Substitutions in a nanobody modelled against a cell division cycle protein 23-like target

The starting design is a nanobody that lays its three binding loops (CDR1 to CDR3) across a largely helical surface of a eukaryotic cell division cycle protein 23-like protein. All structures and binding effects here are predictions from modelled interfaces, not measurements. Numbering is sequential along each chain rather than by an antibody scheme, and all substitutions are in the binder.

Target: MAHLAHKAVQINKYRPETCCVIGNYYSIRGEHQKAILYFQRALKLNPKYLSAWTLMGHEFMELKNTNAAIQSYRQAVEVNRRDFRAWYGLGQAYEIIKMPFYGLHYYKIATQLRPYDSRMLLLLVKHMRNSIKSLMQ

Starting design: QVQLVESGGGLVQAGGSLRLSCAASGFTYRFYISYWYRQAPGKEREWVAAIAYSGGTTEYADSVKGRFTISRDNAKNTVYLQMNSLKPEDTAVYYCYVFTFRDYWGQGTQVTVSA

Folding the sequences together gives this model.
Amino acid sequence: MAHLAHKAVQINKYRPETCCVIGNYYSIRGEHQKAILYFQRALKLNPKYLSAWTLMGHEFMELKNTNAAIQSYRQAVEVNRRDFRAWYGLGQAYEIIKMPFYGLHYYKIATQLRPYDSRMLLLLVKHMRNSIKSLMQ
Amino acid sequence: QVQLVESGGGLVQAGGSLRLSCAASGFTYRFYISYWYRQAPGKEREWVAAIAYSGGTTEYADSVKGRFTISRDNAKNTVYLQMNSLKPEDTAVYYCYVFTFRDYWGQGTQVTVSA
């Protein structure tokens, strides 16, 4: 197992970008707890490394730890308020914990920030509006 | 590992019906939107229908509205596309798609509608 061992040694010496590459490797393999470990290392090296906050939020969602995912996504948007994937993540997380007004709010922000065809995201907004309508009836 | 597997495609005469299925596995989220897309030879992939997790919100492309019905069975983690009154113009590879944090596509199922 020299390949991973050599990468582990390189991580201890090097940049947050390298930690995120390794984190993504574990994410693709479905090893979400390991992915989070390396995204956390990236953030220790640079707390404003935006992609690491968003990526970590996604991994927490895969582990069904919605509360930790929300915290990660909130940090992501504090670093970069134009990160539409972090806003989408917040929308999804609040939908999961059954707070659809918050979910709708975040989905609207994500849709406004999307630079290409947002038809897929606009269907999310319509979904949330219909869900809210049903609850109010 | 997330997988989307389409089935139910085939050859059918115009005016006939087919029911497509998309079985999903490996998803940890339960609040996602499922979509059907199709791609005819030489054309761009086009959106056909969408359904929210709850099943209460559906949308259709104008070209299929009234003929196609999207539905889901959350116990089986499966989304369906009932295609009625099929036309030769509906001939395409039909793809299941789920949008969450990543784009997940199925491999597609061929639907061929003969005149």

Binder Ile33, Tyr35, Tyr97 and Phe99 cover a hydrophobic patch formed by target Met120, Leu121, Leu123 and Leu124. Binder Phe101 lies against target His58, Met61, Tyr88 and Gln92, with binder Tyr29 also on Met61. CDR2 meets target Lys126 and His127.

Within the binder, p.Ser54Asn increases predicted affinity for the target. Both side chains only graze target His127, so this CDR2 position offers no direct explanation. The benefit may be indirect, since binder Tyr53 gains packing on target Glu95 and binder Phe99 on target Met120. This design becomes the running best.

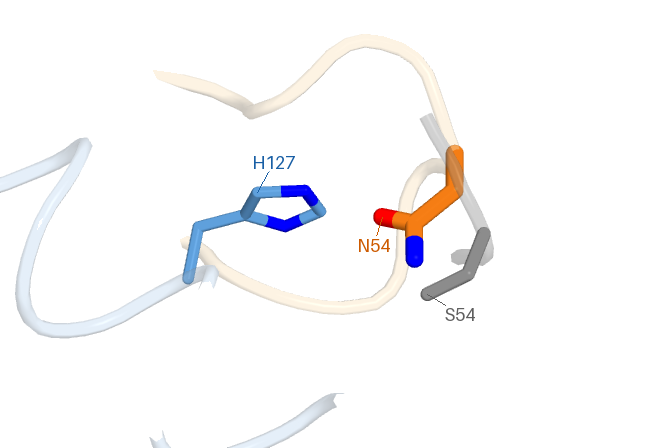
The p.Ser54Asn site near target His127, with the old side chain in gray, the new one in orange and target residues in blue. Only one of the repeated predictions is pictured each time, with dashes for its possible hydrogen bonds; the text counts only contacts that most of the models share.

Relative to the running best, p.Tyr53Trp, p.Thr57Val, p.Phe99Leu and p.Arg102Gly together seem to disfavor complex formation in the model. No reliable binding pose emerges, so the new contacts are unknown. The substitutions remove the Tyr53 hydroxyl, shrink the side chain resting on target Tyr88, Met120 and Leu121, and delete the arginine that hydrogen-bonds to target Asn24 and Ser27. Any of these could contribute, and none is kept.

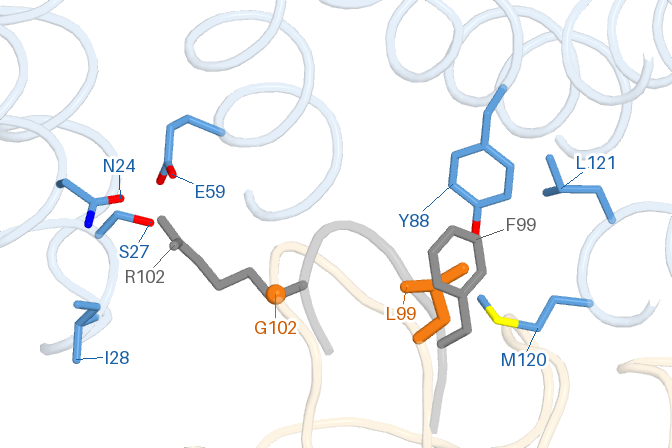
The p.Phe99Leu and p.Arg102Gly sites, overlaid on the earlier pose, with target Asn24, Ser27, Tyr88, Met120 and Leu121.

For the p.Thr28Asn variant, predicted affinity stays about level. In CDR1, threonine hydrogen-bonds to the side chain and backbone of target Glu62, whereas asparagine only brushes target Glu62 and Lys64. A new backbone hydrogen bond from binder Phe101 to target His58 may offset the loss. Thr28 stays.

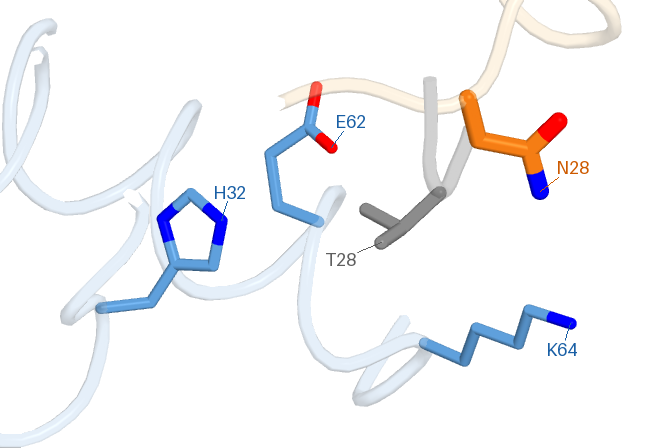
The p.Thr28Asn site with target Glu62 and Lys64.

The variant combining p.Tyr29Phe and p.Arg102Ile is predicted to bind less well. It cannot be placed on the target with confidence. Phenylalanine retains the ring that lay on target Met61, but isoleucine cannot reproduce the hydrogen bonds to target Asn24 and Ser27. Losing the arginine is a plausible cause, though the two effects are not separated. The running best stands.

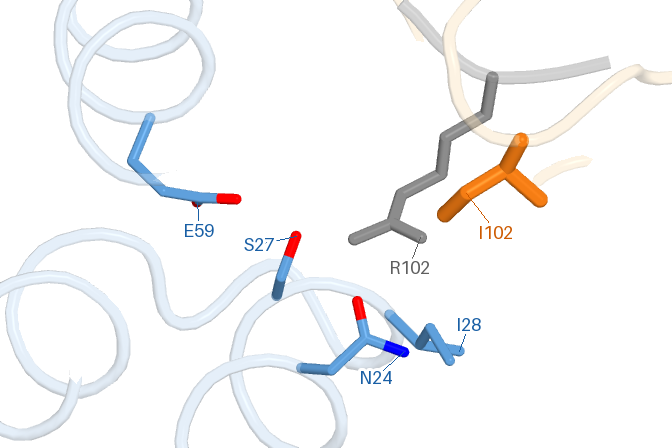
The p.Arg102Ile site, overlaid on the earlier pose, with target Asn24, Ser27, Ile28 and Glu59.

Together, p.Tyr32Lys, p.Tyr35Thr, p.Thr57Ile and p.Phe101Leu increase the binder's computed affinity. In CDR3, Leu101 keeps the phenylalanine's packing on target His58, Met61 and Tyr88 and adds a backbone hydrogen bond to His58, suggesting that a ring is unnecessary there. Ile57 stays on target Lys126 and His127, and position 32 has no stable contact before or after. Thr35 gives up the tyrosine's hydrogen bond and most of its contact with target Met120, which binder Ile33 now reaches. Binder Tyr29 gains a hydrogen bond to the target Met61 backbone, while several other contacts lapse. All four substitutions are carried forward, with no individual credit possible.

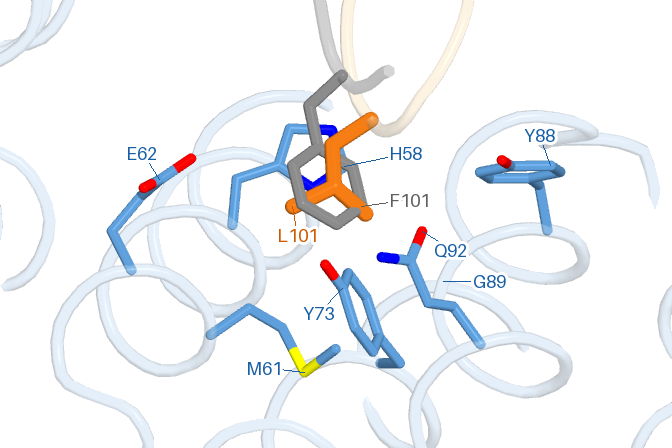
The p.Phe101Leu site with target His58, Met61, Tyr88 and Gln92.

The set p.Phe31Ile, p.Glu59Met, p.Phe99Met and p.Thr100Ser is predicted to favor complex formation relative to the running best. Binder Met59 trades the glutamate's salt bridge with target Lys126 for packing on target Arg119, and remains on Leu123. Met99 still covers target Tyr88, Met120 and Leu121 and forms the backbone hydrogen bond to Tyr88 that position 100 loses. Position 31 has no lasting contact either way, but neighboring Lys32 now packs on target Glu95. The flexible, nonpolar methionines may fit this surface well enough to outweigh the lost charge pair. This design becomes the running best.

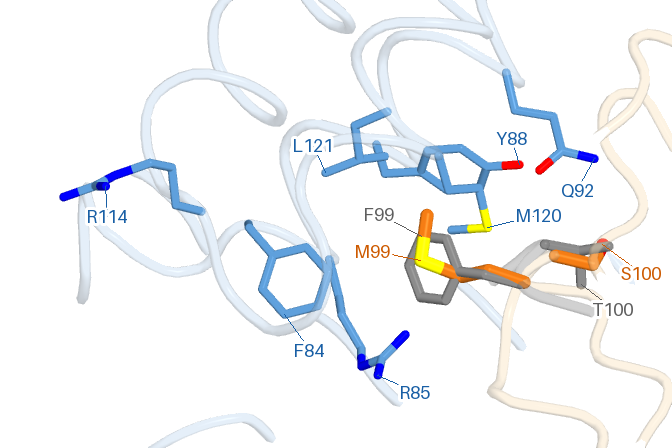
The p.Phe99Met and p.Thr100Ser sites with target Tyr88, Gln92, Met120 and Leu121.

With p.Ile57Leu and p.Leu101Val, modelled affinity rises. Leu57 keeps target Lys126 and His127 but leaves Leu123. Val101 stays on target His58 and exchanges Met61 and Glu62 for Tyr73, while its backbone hydrogen bond moves from His58 to target Arg85. The backbone of binder Ser100 also bonds to Arg85, so the shorter side chain may let CDR3 seat more favorably. Both substitutions are retained.

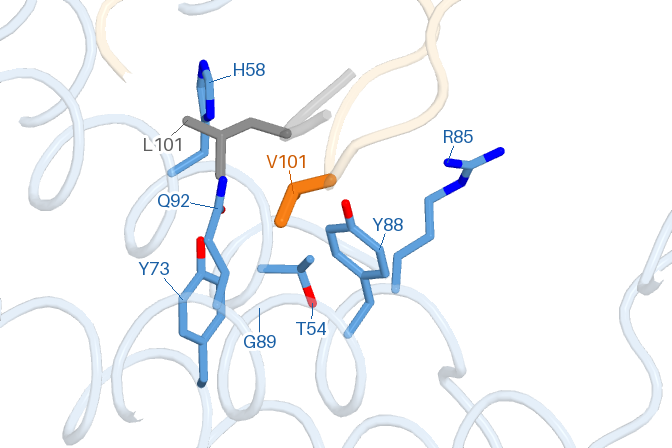
The p.Leu101Val site with target His58, Tyr73, Arg85 and Tyr88.

Predicted binding is impaired in the variant with p.Leu57Val and p.Met99Leu. Val57 touches target Leu123 instead of Lys126 and His127, and Leu99 loses target Leu121. Both replacements are shorter and may lack the necessary reach. Despite some new hydrogen bonds, binder Ser100 also releases target Arg85 and binder Val101 leaves target Tyr73. Neither substitution is kept.

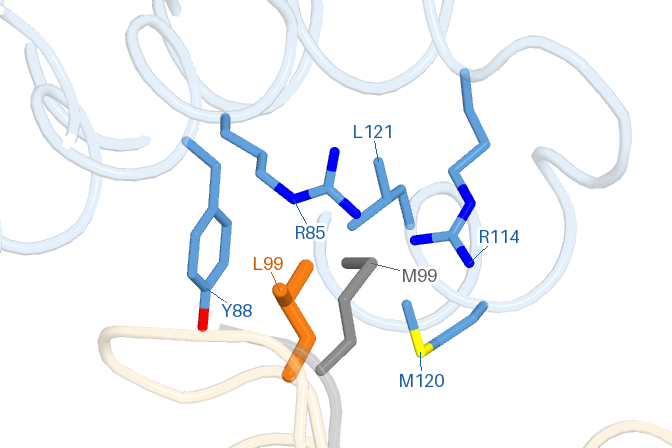
The p.Met99Leu site with target Tyr88, Met120 and Leu121.

Introducing p.Tyr29Trp, p.Tyr53Val, p.Leu57Asn and p.Met59Gln greatly decreases predicted affinity. Trp29 hydrogen-bonds to target Glu62 but loses the tyrosine's hold on Met61 and Ile96. Val53 packs on target His127, while Asn57 shifts from that residue to Leu123, and Gln59 scarcely reaches target Arg119 and Leu123. New polar contacts apparently do not repay the lost nonpolar packing, and the design is discarded.

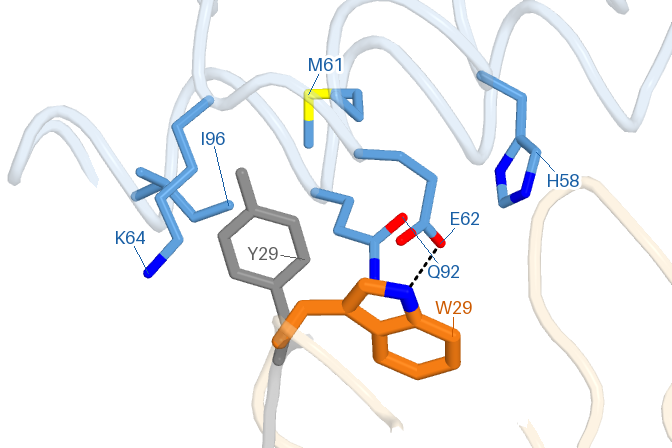
The p.Tyr29Trp site with target Met61, Glu62 and Ile96.

Relative to the running best, p.Tyr97Lys with p.Asp103Glu seems to disfavor the modelled complex. Lys97 stays on target Met120 and adds a salt bridge to target Asp117. Glu103 preserves the salt bridge to target Arg85, but its longer side chain brings negative charge close to Asp117. That repulsion, along with lost packing of binder Met99 on target Leu121 and binder Lys32 on target Glu95, may outweigh the new pair. The running best is unchanged.

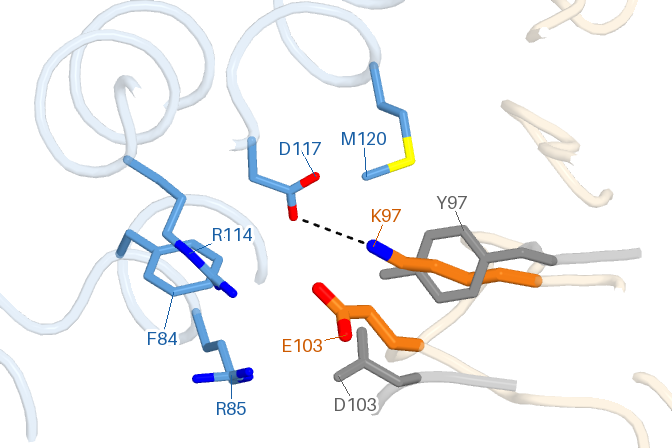
The p.Asp103Glu and p.Tyr97Lys sites with target Arg85, Asp117 and Met120.

For the variant with p.Ala50Phe, p.Tyr53Gln, p.Leu57Thr and p.Arg102Tyr, expected affinity falls sharply. The model finds no dependable pose. In the running best, Arg102 hydrogen-bonds to target Asn24 and Ser27, packs on His58 and forms a salt bridge with target Glu59, a combination that neutral tyrosine cannot supply. Added bulk near target Leu123 and a shorter residue 57 may also matter. None is carried forward.

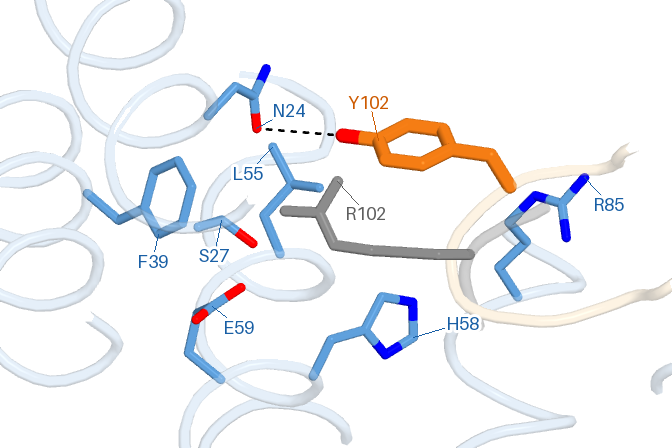
The p.Arg102Tyr site with target Asn24, Ser27, His58 and Glu59.

The p.Tyr97Val and p.Val101Trp variant is predicted to be strongly impaired in binding. Val97 no longer reaches target Met120. Trp101 spreads over target His58, Met61, Glu62 and Gln92 but loses Tyr73 and the backbone bond to Arg85. Binder Thr28, Tyr29 and Ile33 all lose contacts, suggesting that the large ring, the shortened residue 97 or both unsettle CDR1. The pair is dropped.

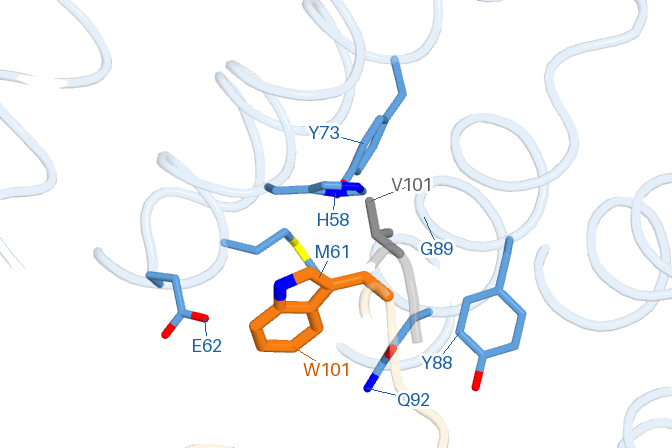
The p.Val101Trp site with target His58, Met61, Glu62, Tyr73 and Gln92.

Within the binder, p.Ile33Val, p.Ala52Trp, p.Leu57Glu and p.Arg102Tyr together markedly decrease computed affinity. The pose is too uncertain to assign contacts. Valine shortens a side chain spanning target Met120, Leu123 and Leu124, while tryptophan and glutamate put bulk and charge where nonpolar residues met target His127. The arginine's polar network is also removed. The cause is unresolved, and the running best stands.

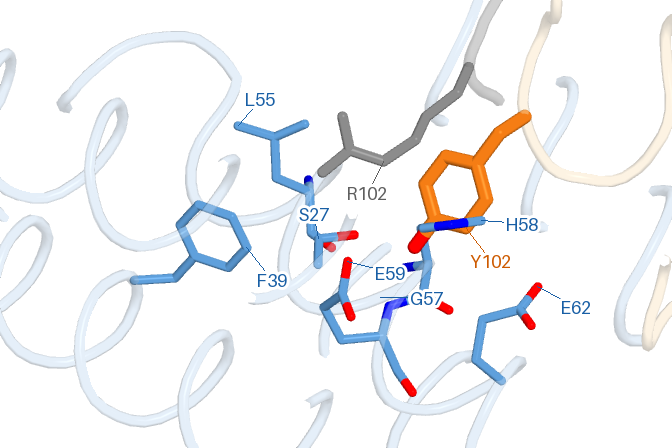
The p.Arg102Tyr site, overlaid on the earlier pose, with target Ser27, His58 and Glu59.

Compared with the running best, p.Tyr53Phe with p.Arg102Gln is predicted to disfavor complex formation. Position 53 loses only a glancing contact with target His127. Gln102 retains just a light touch on target His58, without the bonds to target Asn24, Ser27 and Glu59. This larger loss suggests that polarity cannot replace arginine's length and charge. Neither substitution is kept.

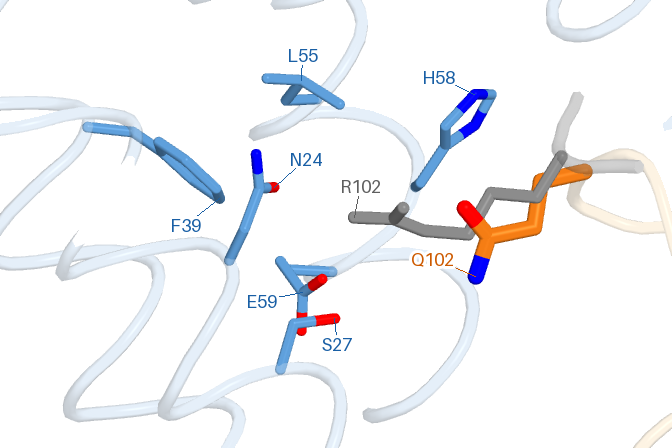
The p.Arg102Gln site with target Asn24, Ser27, His58 and Glu59.

With p.Tyr29Ala and p.Met99Leu, predicted affinity falls steeply. No credible pose is obtained. Alanine removes the ring that lay on target Met61 and Ile96 and the hydroxyl able to bond to the Met61 backbone. Leu99 previously accompanied a smaller decline with a defined pose, which points to an added cost from losing Tyr29 without isolating it. This design is also set aside.

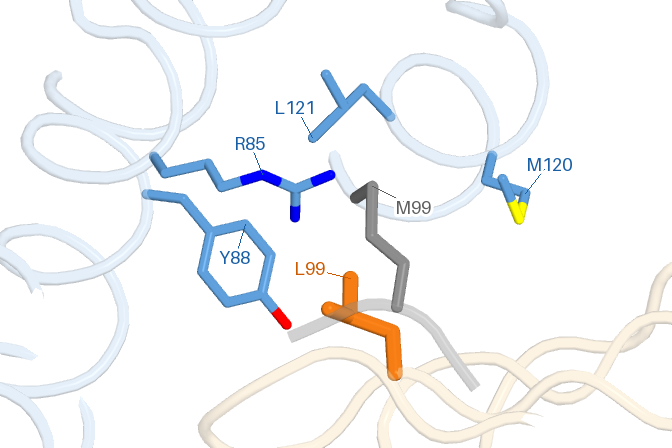
The p.Met99Leu site, overlaid on the earlier pose, with target Tyr88, Met120 and Leu121.

The overall best is the design that introduced p.Ile57Leu and p.Leu101Val. Relative to the start, it carries p.Phe31Ile, p.Tyr32Lys, p.Tyr35Thr, p.Ser54Asn, p.Thr57Leu, p.Glu59Met, p.Phe99Met, p.Thr100Ser and p.Phe101Val. It is predicted to bind far better, with a confidently modelled interface.

Final design: QVQLVESGGGLVQAGGSLRLSCAASGFTYRIKISTWYRQAPGKEREWVAAIAYNGGLTMYADSVKGRFTISRDNAKNTVYLQMNSLKPEDTAVYYCYVMSVRDYWGQGTQVTVSA

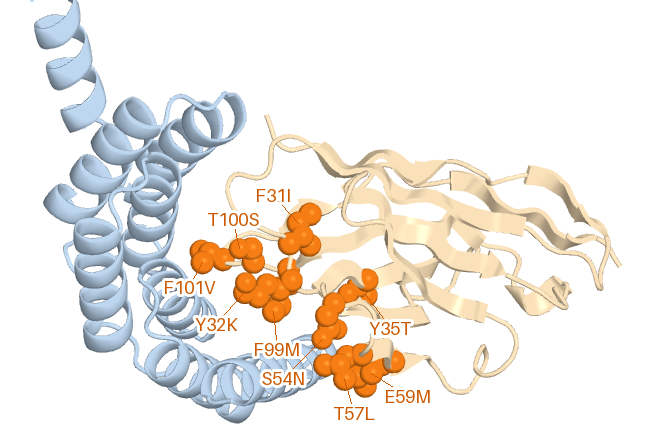
The whole final complex, with the target in pale blue, the binder in pale orange and side chains that differ from the start as orange spheres.

The predictions favor nonpolar coverage of the target surface from Arg119 to His127, supplied by binder Ile33, Leu57, Met59, Tyr97 and Met99. They also favor a compact aliphatic residue at binder position 101, against target His58 and Tyr73, with the CDR3 backbone bonded to target Arg85. Binder Tyr29 holds target Met61 and Ile96 through packing and a hydrogen bond. Complementary charges complete the interface: binder Arg102 pairs with target Glu59 while bonding to Asn24 and Ser27, binder Asp103 pairs with target Arg85, and binder Lys32 with target Glu95.

The predictions disfavor designs that replace binder Tyr29, Tyr53, Tyr97 or Arg102, exchange Leu57 for a shorter or polar residue, place leucine at 99 or tryptophan at 101, or extend an acidic side chain toward target Asp117. These changes all occur alongside others, so each is a caution rather than an isolated effect.